Designing a nanobody against an archaeal ATP-cone domain

How does a binder grip a surface where greasy side chains lie among lysines and glutamates? Burying nonpolar groups is usually favorable, but a charge stripped of its water needs a new partner, and every added atom must fit. That is the problem posed by this largely helical site on an ATP-cone domain-containing protein from an unclassified Candidatus Hadarchaeia organism. All structures and outcomes here are computed, and none has been tested experimentally.

Target sequence: MEIRVVKKSGESELFQKEKIVKACIGAGASPEVAQKIADDVAKTVRDQIPTSEIRTAVLERLRAENPALEATYLEHEKAKKKE

Starting nanobody (VHH): QVQLVESGGGSVQPGESLRLSCQASGRISSSFSMAWYRQAPGKQRELVARILVGGRTQYGDSAWGRFTISRDNTRNTVYLQMTSLNVEDTAVYYCNGLEFSGDDFLDIDDYWGRGTQVTVSS

Modelled complex:
């Protein structure tokens, strides 16, 4: 069964756990922590899950691992918008 | 689409230094992170150093405090200063970037340079 995610735009695409790994690595997580978070979140996804729900699940786990990881992701996300 | 080109590799003797450069074709200020990885023959690719958009750095075990990553956003260049090189540092060194490719949480992609060879031999 292929799981699709729904983006904020309403567009859907195939779920790719590797994108979660990349987000965690970008936040400063070790490869091991990034993979663990991605694996754990992947167990909770369902077909047509909103990407906002995935974001919440990932950020909660980053914060639980180390609050600085969540903070780094949020800071990076804000910096992208300020361009 | 950002393209990465590494340079500065070469052959050196143990104990010597090299500085690798990674020139990006576009802005790296929007990249999640920039990193150096390396792959020696018969081994898996491994992280050497990473620098996050906020300037925080991370180093793989292989660096042992000998390597320093830095970034110049105005020149769209990432550097790896390597000192006290030994034979075990022989590898192809790759530049890597993580970038938001869109506005959604999962719009994240990476991109890689072709690599530059570093050879340390006595």
């Amino acid at each position: 069964m292929e799981i699709r995610v729904v983006k904020k735009s309403g567009e859907s695409e195939l779920f790719q756990k590797e994108k979660i790994v990349k987000a965690c690595i970008g936040a400063g997580a070790s490869p091991e922590v990034a993979q663990k978070i991605a694996d754990d979140v992947a167990k909770t996804v369902r077909d047509q899950i909103p990407t906002s729900e995935i974001r919440t699940a990932v950020l909660e786990r980053l914060r639980a691992e180390n609050p600085a990881l969540e903070a780094t992701y949020l800071e990076h996300e804000k910096a992208k918008k300020k361009e | 689409q950002v393209q990465l080109v590494e340079s500065g590799g070469g052959s050196v003797q143990p104990g010597e230094s090299l500085r690798l450069s990674c020139q990006a074709s576009g802005r790296i200020s929007s990249s999640f992170s920039m990193a150096w990885y390396r792959q020696a023959p018969g081994k898996q690719r491994e992280l050497v150093a990473r620098i996050l958009v906020g300037g925080r750095t991370q180093y793989g075990d292989s660096a042992w405090g000998r390597f320093t990553i830095s970034r110049d956003n105005t020149r769209n260049t990432v550097y790896l200063q390597m000192t006290s090189l030994n034979v075990e540092d022989t590898a192809v060194y790759y530049c890597n970037g993580l970038e938001f490719s869109g506005d959604d949480f999962l719009d994240i992609d990476d991109y890689w340079g072709r690599g530059t060879q570093v050879t340390v031999s006595s």

Residues are numbered sequentially along each chain, not by an antibody scheme. At the start, the binder's CDR3 loop makes most of the contacts, assisted by CDR2. Mutations are always in the binder, and each variant is made from and compared with the working design, the best one up to that point.

1. What does Phe100→Met/Ser101→Gly do in CDR3, where Phe100 rests on target Tyr73 and His76 and Ser101 has no lasting contact? The pair is predicted to strengthen binding and enters the working design. Met100 keeps both partners and adds target Ala23, Gly26 and Ala27, while the binder's CDR1 gains contacts with target Ala79 and Glu83. A flexible chain may fit this surface better than a rigid ring, though glycine's extra backbone freedom could also contribute.

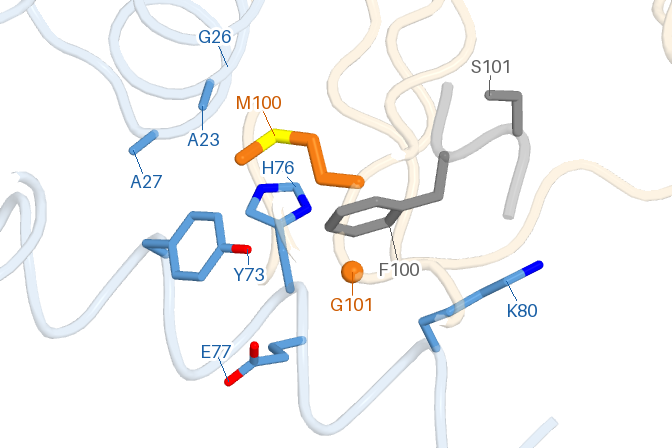
Phe100→Met/Ser101→Gly near target Ala23, Gly26, Tyr73 and His76, with old side chains in gray, new ones in orange and target residues in blue. Here and below, any dashes link polar atoms that lie close in one sampled model; some don't hold up in repeat predictions, and the text doesn't count them.

2. Arg56 in CDR2 hydrogen-bonds to target Thr72 and forms a salt bridge with target Glu75, so how does Arg56→Pro fare? It is predicted to be tolerated, with little change, and the working design keeps arginine. Proline makes no stable contact. Those polar links may be worth little more than the interactions with water that they replace.

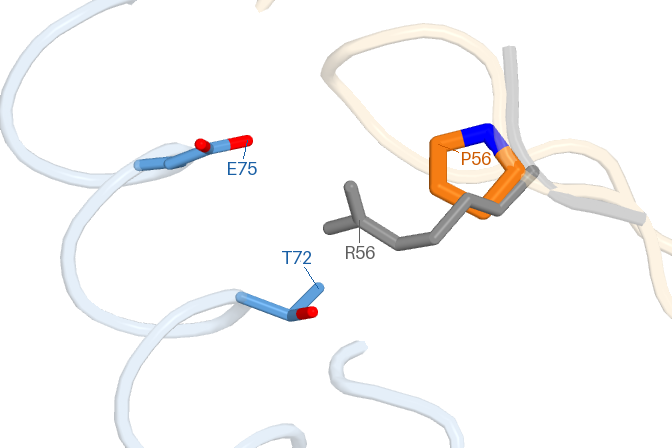
Arg56→Pro beside target Thr72 and Glu75.

3. Leu106 in CDR3 touches target Lys19 and Thr51, with a backbone hydrogen bond to the lysine. What follows from Leu106→Phe? Predicted binding is stronger, and the mutation is carried forward. The ring preserves those contacts and reaches target Val5, Glu13, Phe15 and Ile54. It probably fills a largely nonpolar hollow that leucine leaves partly empty.

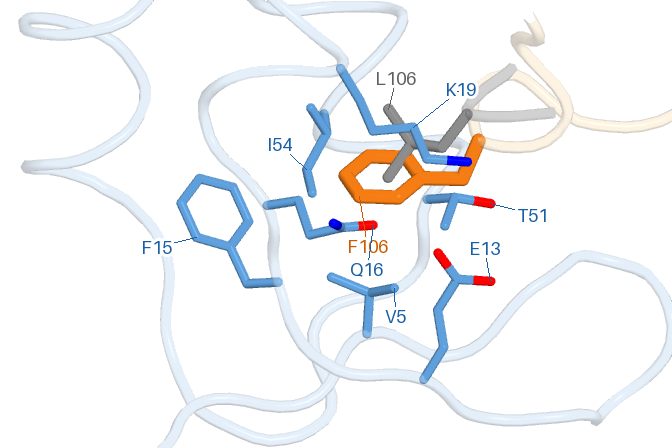
Leu106→Phe among target Val5, Glu13, Phe15, Lys19, Thr51 and Ile54.

4. And Leu98→Trp, at a CDR3 position lying against target Lys22? This is predicted to be severely damaging, so leucine stays. Tryptophan still touches Lys22 and even hydrogen-bonds to its backbone, but CDR1 loses bonds to target His76 and Glu83, and CDR2 forms new contacts. The bulky indole seems to push the binder into a less favorable seat.

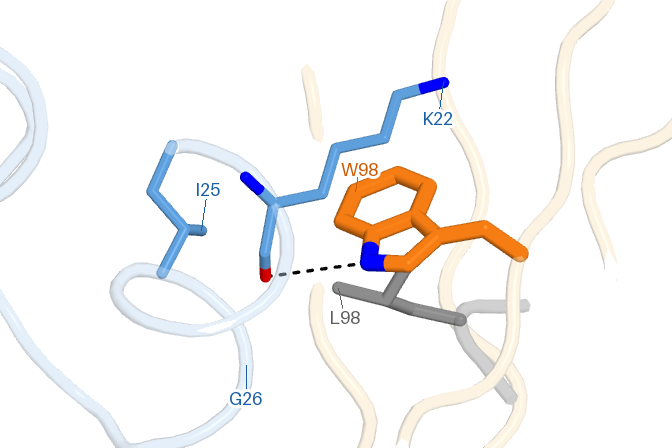
Leu98→Trp with target Lys22, Ile25 and Gly26.

5. In CDR2, Leu52 lies against target Gly28 and Thr72. What is the effect of Leu52→Phe? It is predicted to improve binding and joins the working design. Phenylalanine adds target Ala27, and binder Ser33 gains a hydrogen bond to the backbone of target Gly26. Small target residues leave a shallow surface that a flat ring can plausibly cover.

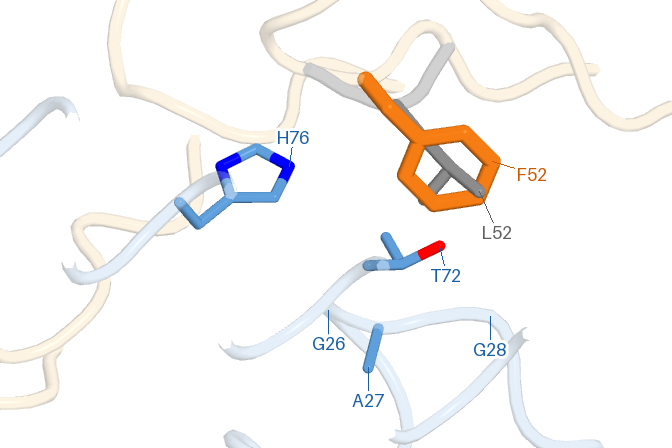
Leu52→Phe near target Ala27, Gly28 and Thr72.

6. Gly101 grazes target Tyr73, Glu77 and Lys80, while Ile108, also in CDR3, touches target Lys22 and Ala23 and bonds through its backbone to target Lys19. How does Gly101→His/Ile108→Trp compare? Predicted binding is much weaker, and both are dropped. His101 makes only glancing contact, while Trp108 extends to target Gly26, Tyr73 and His76. It may crowd binder Met100, which uses that same patch, and binder Ser33 loses its hold on Gly26. Either mutation could be responsible.

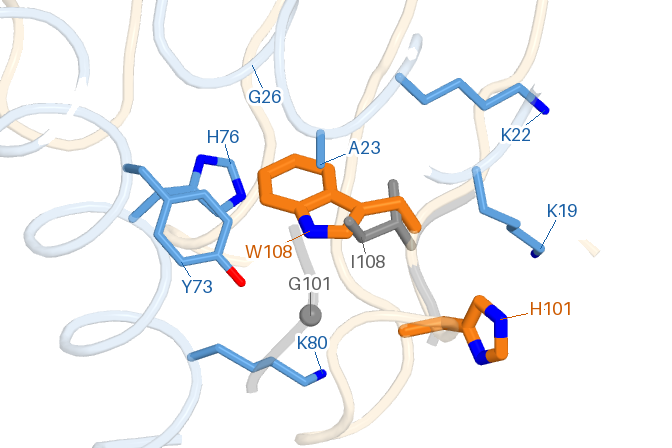
Gly101→His/Ile108→Trp with target Lys19, Lys22, Gly26, Tyr73, His76 and Lys80.

7. What comes of Gly54→Thr/Asp103→Gly, given that Gly54 in CDR2 only brushes target Glu75 and Asp103 in CDR3 has a backbone hydrogen bond to target Lys8? The variant is predicted to be neutral and is not adopted. Thr54 settles against Glu75, while Gly103 loses the bond. Either both effects are small or they cancel.

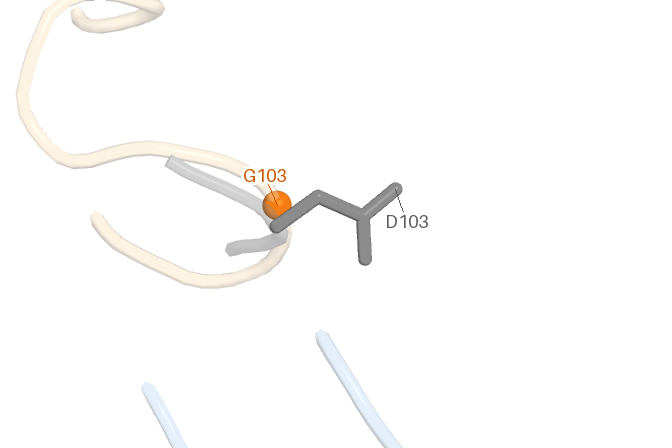
Asp103→Gly, with no target residue near enough to be shown.

8. Phe52 covers target Ala27, Gly28 and Thr72, Met100 spans target Ala23, Gly26, Tyr73 and His76, and Gly101 skims the surface nearby. What happens with Phe52→Tyr/Met100→Leu/Gly101→Leu? The combination is predicted to impair binding greatly and is set aside. Tyr52 retains only Gly28, Leu100 moves to target Glu77 and Lys80, and Leu101 finds no partner. Binder Phe32 takes over much of methionine's patch, suggesting a rearrangement that cannot be traced to any one mutation.

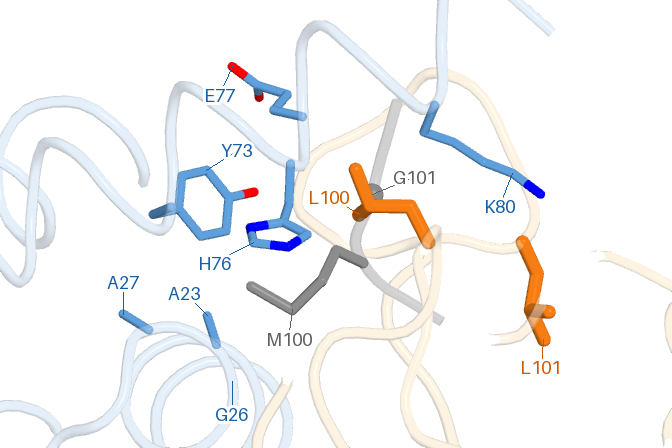
Met100→Leu/Gly101→Leu with target Ala23, Gly26, Tyr73, His76, Glu77 and Lys80.

9. Ser31 in CDR1 hydrogen-bonds to target His76 and Glu83 and touches target Ala79 and Lys80. Phe52 still covers target Ala27, Gly28 and Thr72, and Ile108 meets target Lys19, Lys22 and Ala23. Where does Ser31→Thr/Phe52→Asn/Ile108→Val lead? It is predicted to be advantageous and becomes the working design. Thr31 keeps serine's bonds and nestles against Glu83, Asn52 hydrogen-bonds to target His76 and the backbone of target Gly26, and Val108 retains only Lys22. Well-aimed polar bonds may outweigh the lost ring, although the three mutations share the credit.

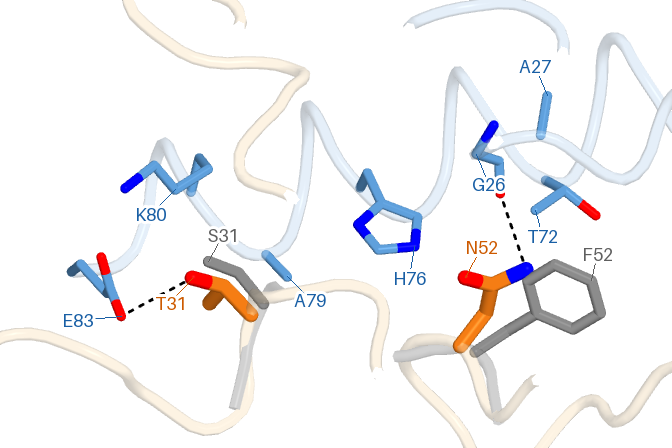
Ser31→Thr/Phe52→Asn with target Gly26, Thr72, His76, Ala79, Lys80 and Glu83.

10. Gln58 in CDR2 hydrogen-bonds to the backbone of target Gly28. Asp104 in CDR3 lies against target Lys7 and bonds to target Thr51 and the backbone of target Lys8. What does Gln58→Ile/Asp104→Ser bring? It is predicted to weaken binding and is not kept. Ile58 touches Gly28 but cannot bond through its side chain. Ser104 leaves both lysines and bonds to Thr51 and target Tyr73, which suggests a displaced loop. Either loss could matter.

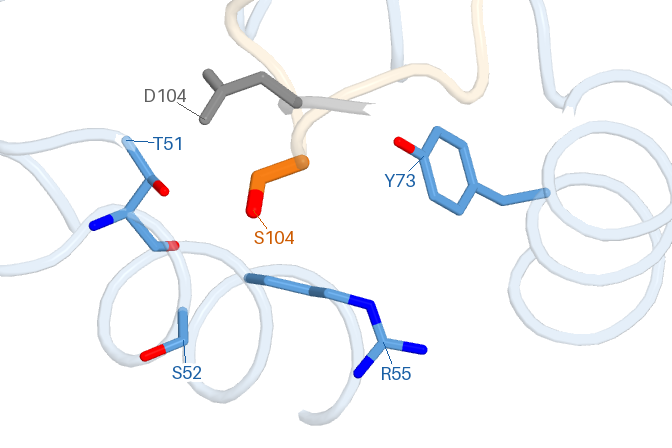
Asp104→Ser with target Thr51, Ser52, Arg55 and Tyr73, the old binder overlaid on the new pose.

11. What about Asp104→Thr alone, at the residue linking target Lys7, Lys8 and Thr51? Predicted binding is far weaker, so aspartate remains. Threonine merely touches Thr51, and neighboring binder Asp103 loses its backbone bond to Lys8. The carboxylate probably anchors the loop by accepting hydrogen bonds near positive lysines, a role that neither threonine nor serine reproduces.

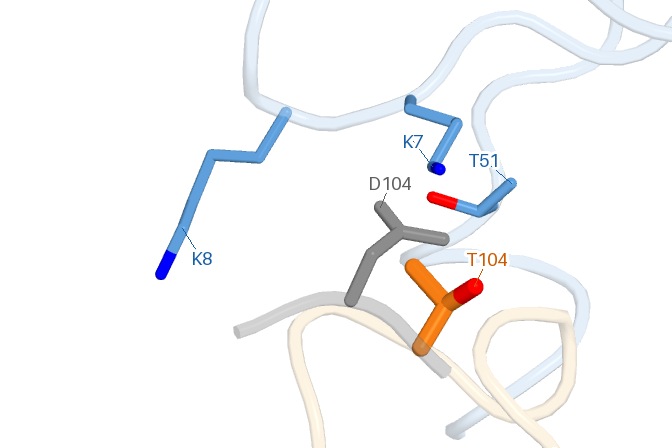
Asp104→Thr beside target Lys7, Lys8 and Thr51.

12. Phe105 in CDR3 sits among target Ala23, Ile54, Arg55, Val58 and Tyr73, while Gly101 lightly brushes the target from Tyr73 to Lys80. How does Gly101→Ser/Phe105→Trp turn out? It is predicted to be highly damaging and is discarded. Trp105 touches only Ile54 and target Lys19, and Ser101 just skims Tyr73. The pocket may be too tight for an indole, though the loss of glycine could contribute.

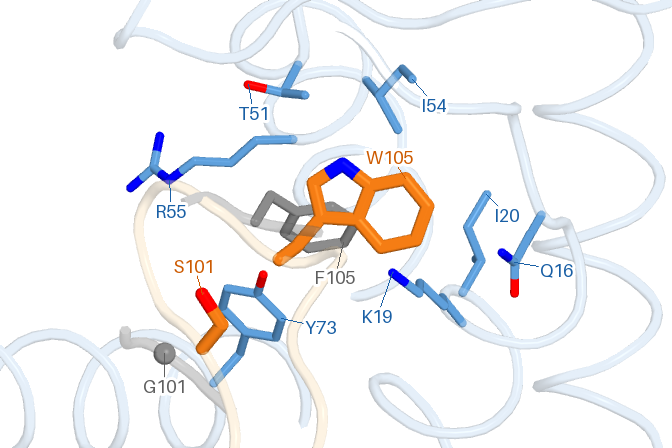
Gly101→Ser/Phe105→Trp with target Lys19, Ile54, Arg55 and Tyr73.

13. Phe32 in CDR1 hardly reaches target His76, and Arg56 bonds to target Thr72 and Glu75. What is the result of Phe32→Pro/Arg56→Gln? The variant is predicted to impair binding, leaving the working design unchanged. Gln56 gives up both bonds, and binder Thr31 loses its contacts with target Lys80 and Glu83. Since removing Arg56 was tolerated earlier, the likelier cause is proline constraining the backbone beside Thr31.

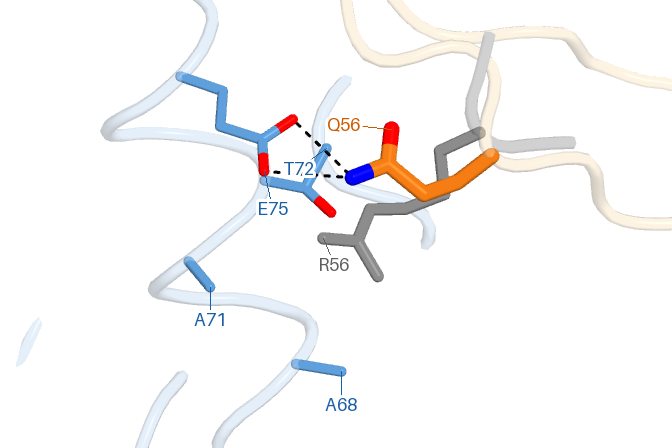
Arg56→Gln near target Ala68, Ala71, Thr72 and Glu75.

14. What does Asn52→Thr/Gly101→His/Asp109→Leu do, when Asn52 bonds to target Gly26 and His76, Gly101 makes only light contact, and Asp109 in CDR3 grazes target Lys22? Predicted binding weakens sharply, and none of these is retained. Thr52 loses both hydrogen bonds, and Leu109 has no steady partner. His101 fits against target Tyr73, His76, Glu77 and Lys80 and forms new hydrogen bonds. These gains apparently cannot offset the losses, or they come at the price of strain in the loop.

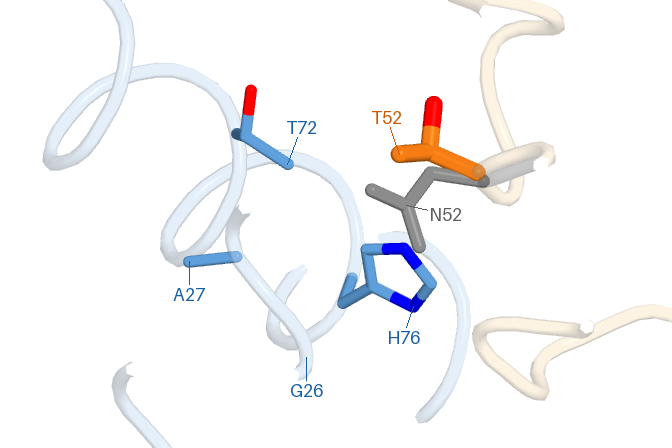
Asn52→Thr with target Gly26, Ala27, Thr72 and His76.

15. Returning to Gln58 and its hydrogen bond to the backbone of target Gly28, what does Gln58→His change? Predicted binding is about the same, and glutamine stays. Histidine touches Gly28 without the bond, so that bond seems dispensable. This points toward Asp104 as the costlier loss in variant 10.

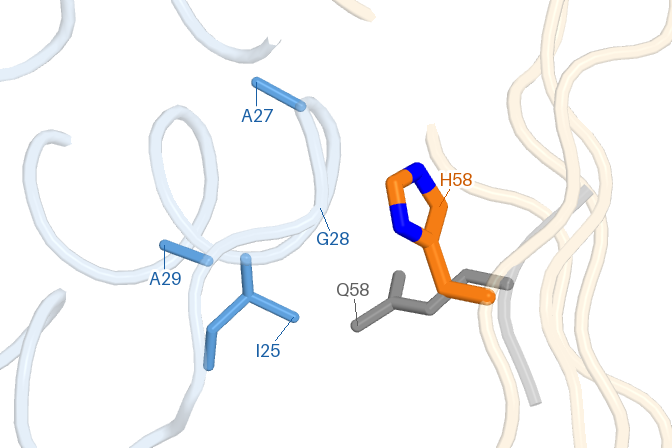
Gln58→His near target Ile25, Ala27, Gly28 and Ala29.

16. Arg56 pairs with target Thr72 and Glu75, Phe105 occupies the pocket by target Val58 and Tyr73, and Phe106 fills the hollow by target Val5 and Phe15. How does Arg56→Lys/Phe105→Gln/Phe106→Trp perform? It is predicted to weaken binding substantially and is not carried forward. Lys56 preserves arginine's bonds, and Trp106 keeps most contacts while hydrogen-bonding to target Glu13. Gln105, however, retains only Tyr73. The vacated nonpolar pocket is the most plausible cause, although this variant does not isolate it.

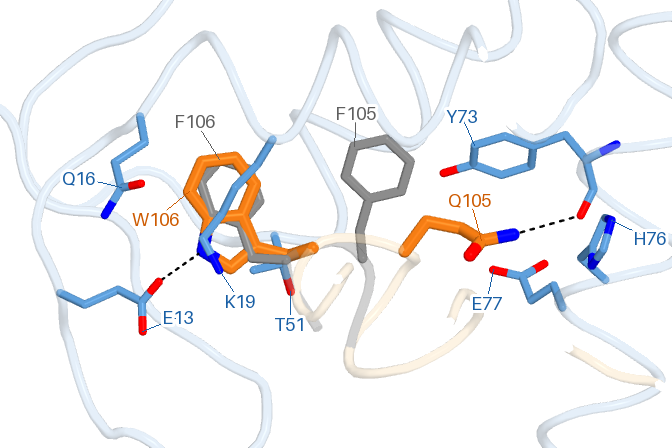
Phe105→Gln/Phe106→Trp with target Glu13, Gln16, Lys19, Thr51 and Tyr73.

17. Arg50 in CDR2 lies against target Ile25 and Gly26. What follows from Arg50→Lys, which keeps the charge? The mutation is predicted to be damaging, so arginine remains. Lysine hydrogen-bonds to the backbone of Ile25 but loses the close packing, and binder Asn52 loses its bonds to target Gly26 and His76. Arginine's broad, flat end may help seat CDR2 in a way that charge alone cannot.

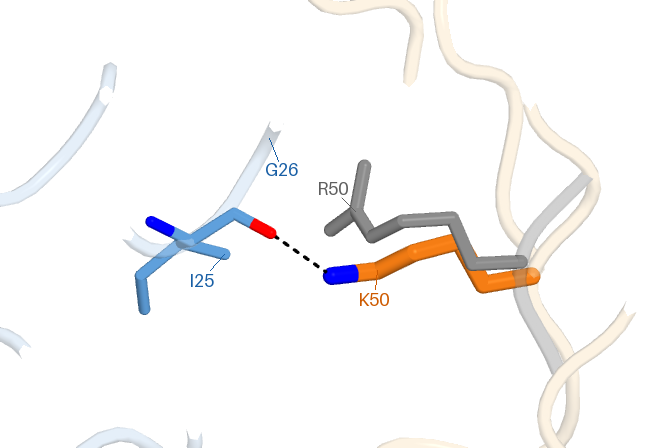
Arg50→Lys beside target Ile25 and Gly26.

18. How does Phe32→Ser fare, at a position with only slight contact to target His76? It is predicted to be tolerated, with no clear gain, and is not adopted. Serine grazes the same residue, suggesting that the ring contributes little to the interface.

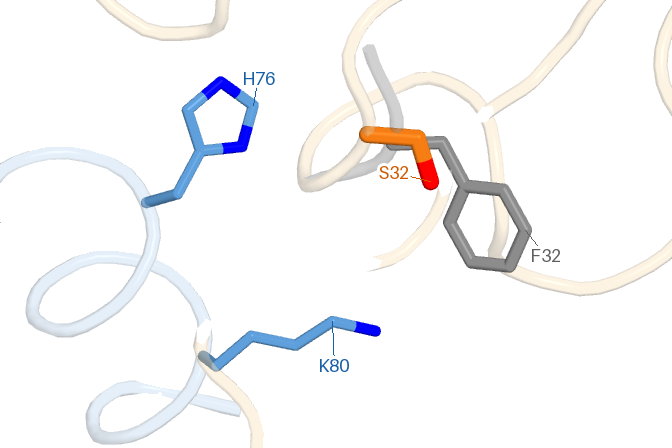
Phe32→Ser near target His76 and Lys80.

19. And Phe32→Tyr, which adds a hydroxyl to that ring near target His76? Predicted binding is essentially unchanged, and phenylalanine stays. Tyrosine only brushes His76 and target Lys80. The tolerance of both small and large side chains fits the idea that proline's trouble in variant 13 lies in the backbone.

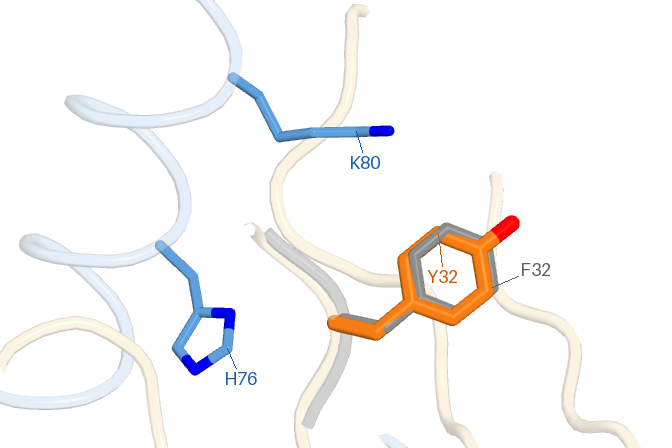
Phe32→Tyr near target His76 and Lys80.

The best design overall is variant 9, which carries Ser31→Thr/Leu52→Asn/Phe100→Met/Ser101→Gly/Leu106→Phe/Ile108→Val relative to the start. Its predicted binding is far stronger than the starting nanobody's, and its interface is modelled with confidence.

Final sequence: QVQLVESGGGSVQPGESLRLSCQASGRISSTFSMAWYRQAPGKQRELVARINVGGRTQYGDSAWGRFTISRDNTRNTVYLQMTSLNVEDTAVYYCNGLEMGGDDFFDVDDYWGRGTQVTVSS

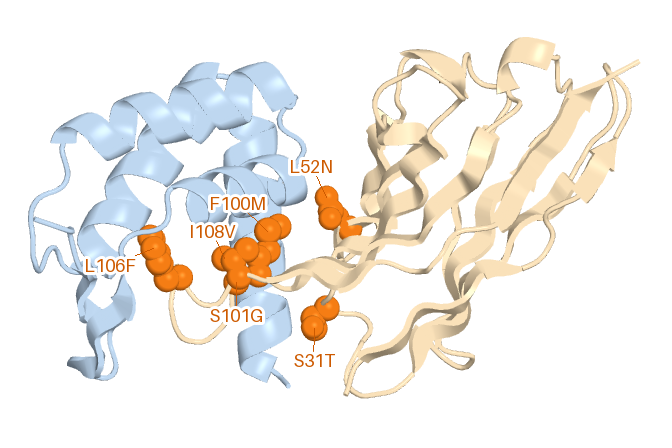
The final complex, with the target in pale blue, the binder in pale orange and side chains that differ from the start as orange spheres.

What, then, does this target want? The predictions favor a CDR3 with fitted nonpolar side chains: Phe105 in the pocket by target Ile54, Val58 and Tyr73, Phe106 in the hollow by target Val5 and Phe15, and flexible Met100 across target Ala23, Gly26 and His76. Beside them they favor the carboxylate of Asp104 at target Lys7, Lys8 and Thr51. Binder Asp107 and Asp110 form salt bridges with target Lys7 and Lys22 in the model, but their worth is untested.

In the other loops, the predictions favor Arg50 against target Ile25 and Gly26, Asn52 bonding to target Gly26 and His76, and a small hydroxyl-bearing residue at 31 by target Glu83, though the last two were adopted together. Binder positions 32, 56 and 58 accept some substitution with little predicted change.

The predictions argue against tryptophan at binder position 98, a neutral hydroxyl at 104 and lysine at 50. Less certainly, because other mutations accompany them, they disfavor tryptophan at 105 or 108, glutamine at 105, proline at 32 and replacing Gly101. A new contact is favored only when it leaves the existing anchors well seated.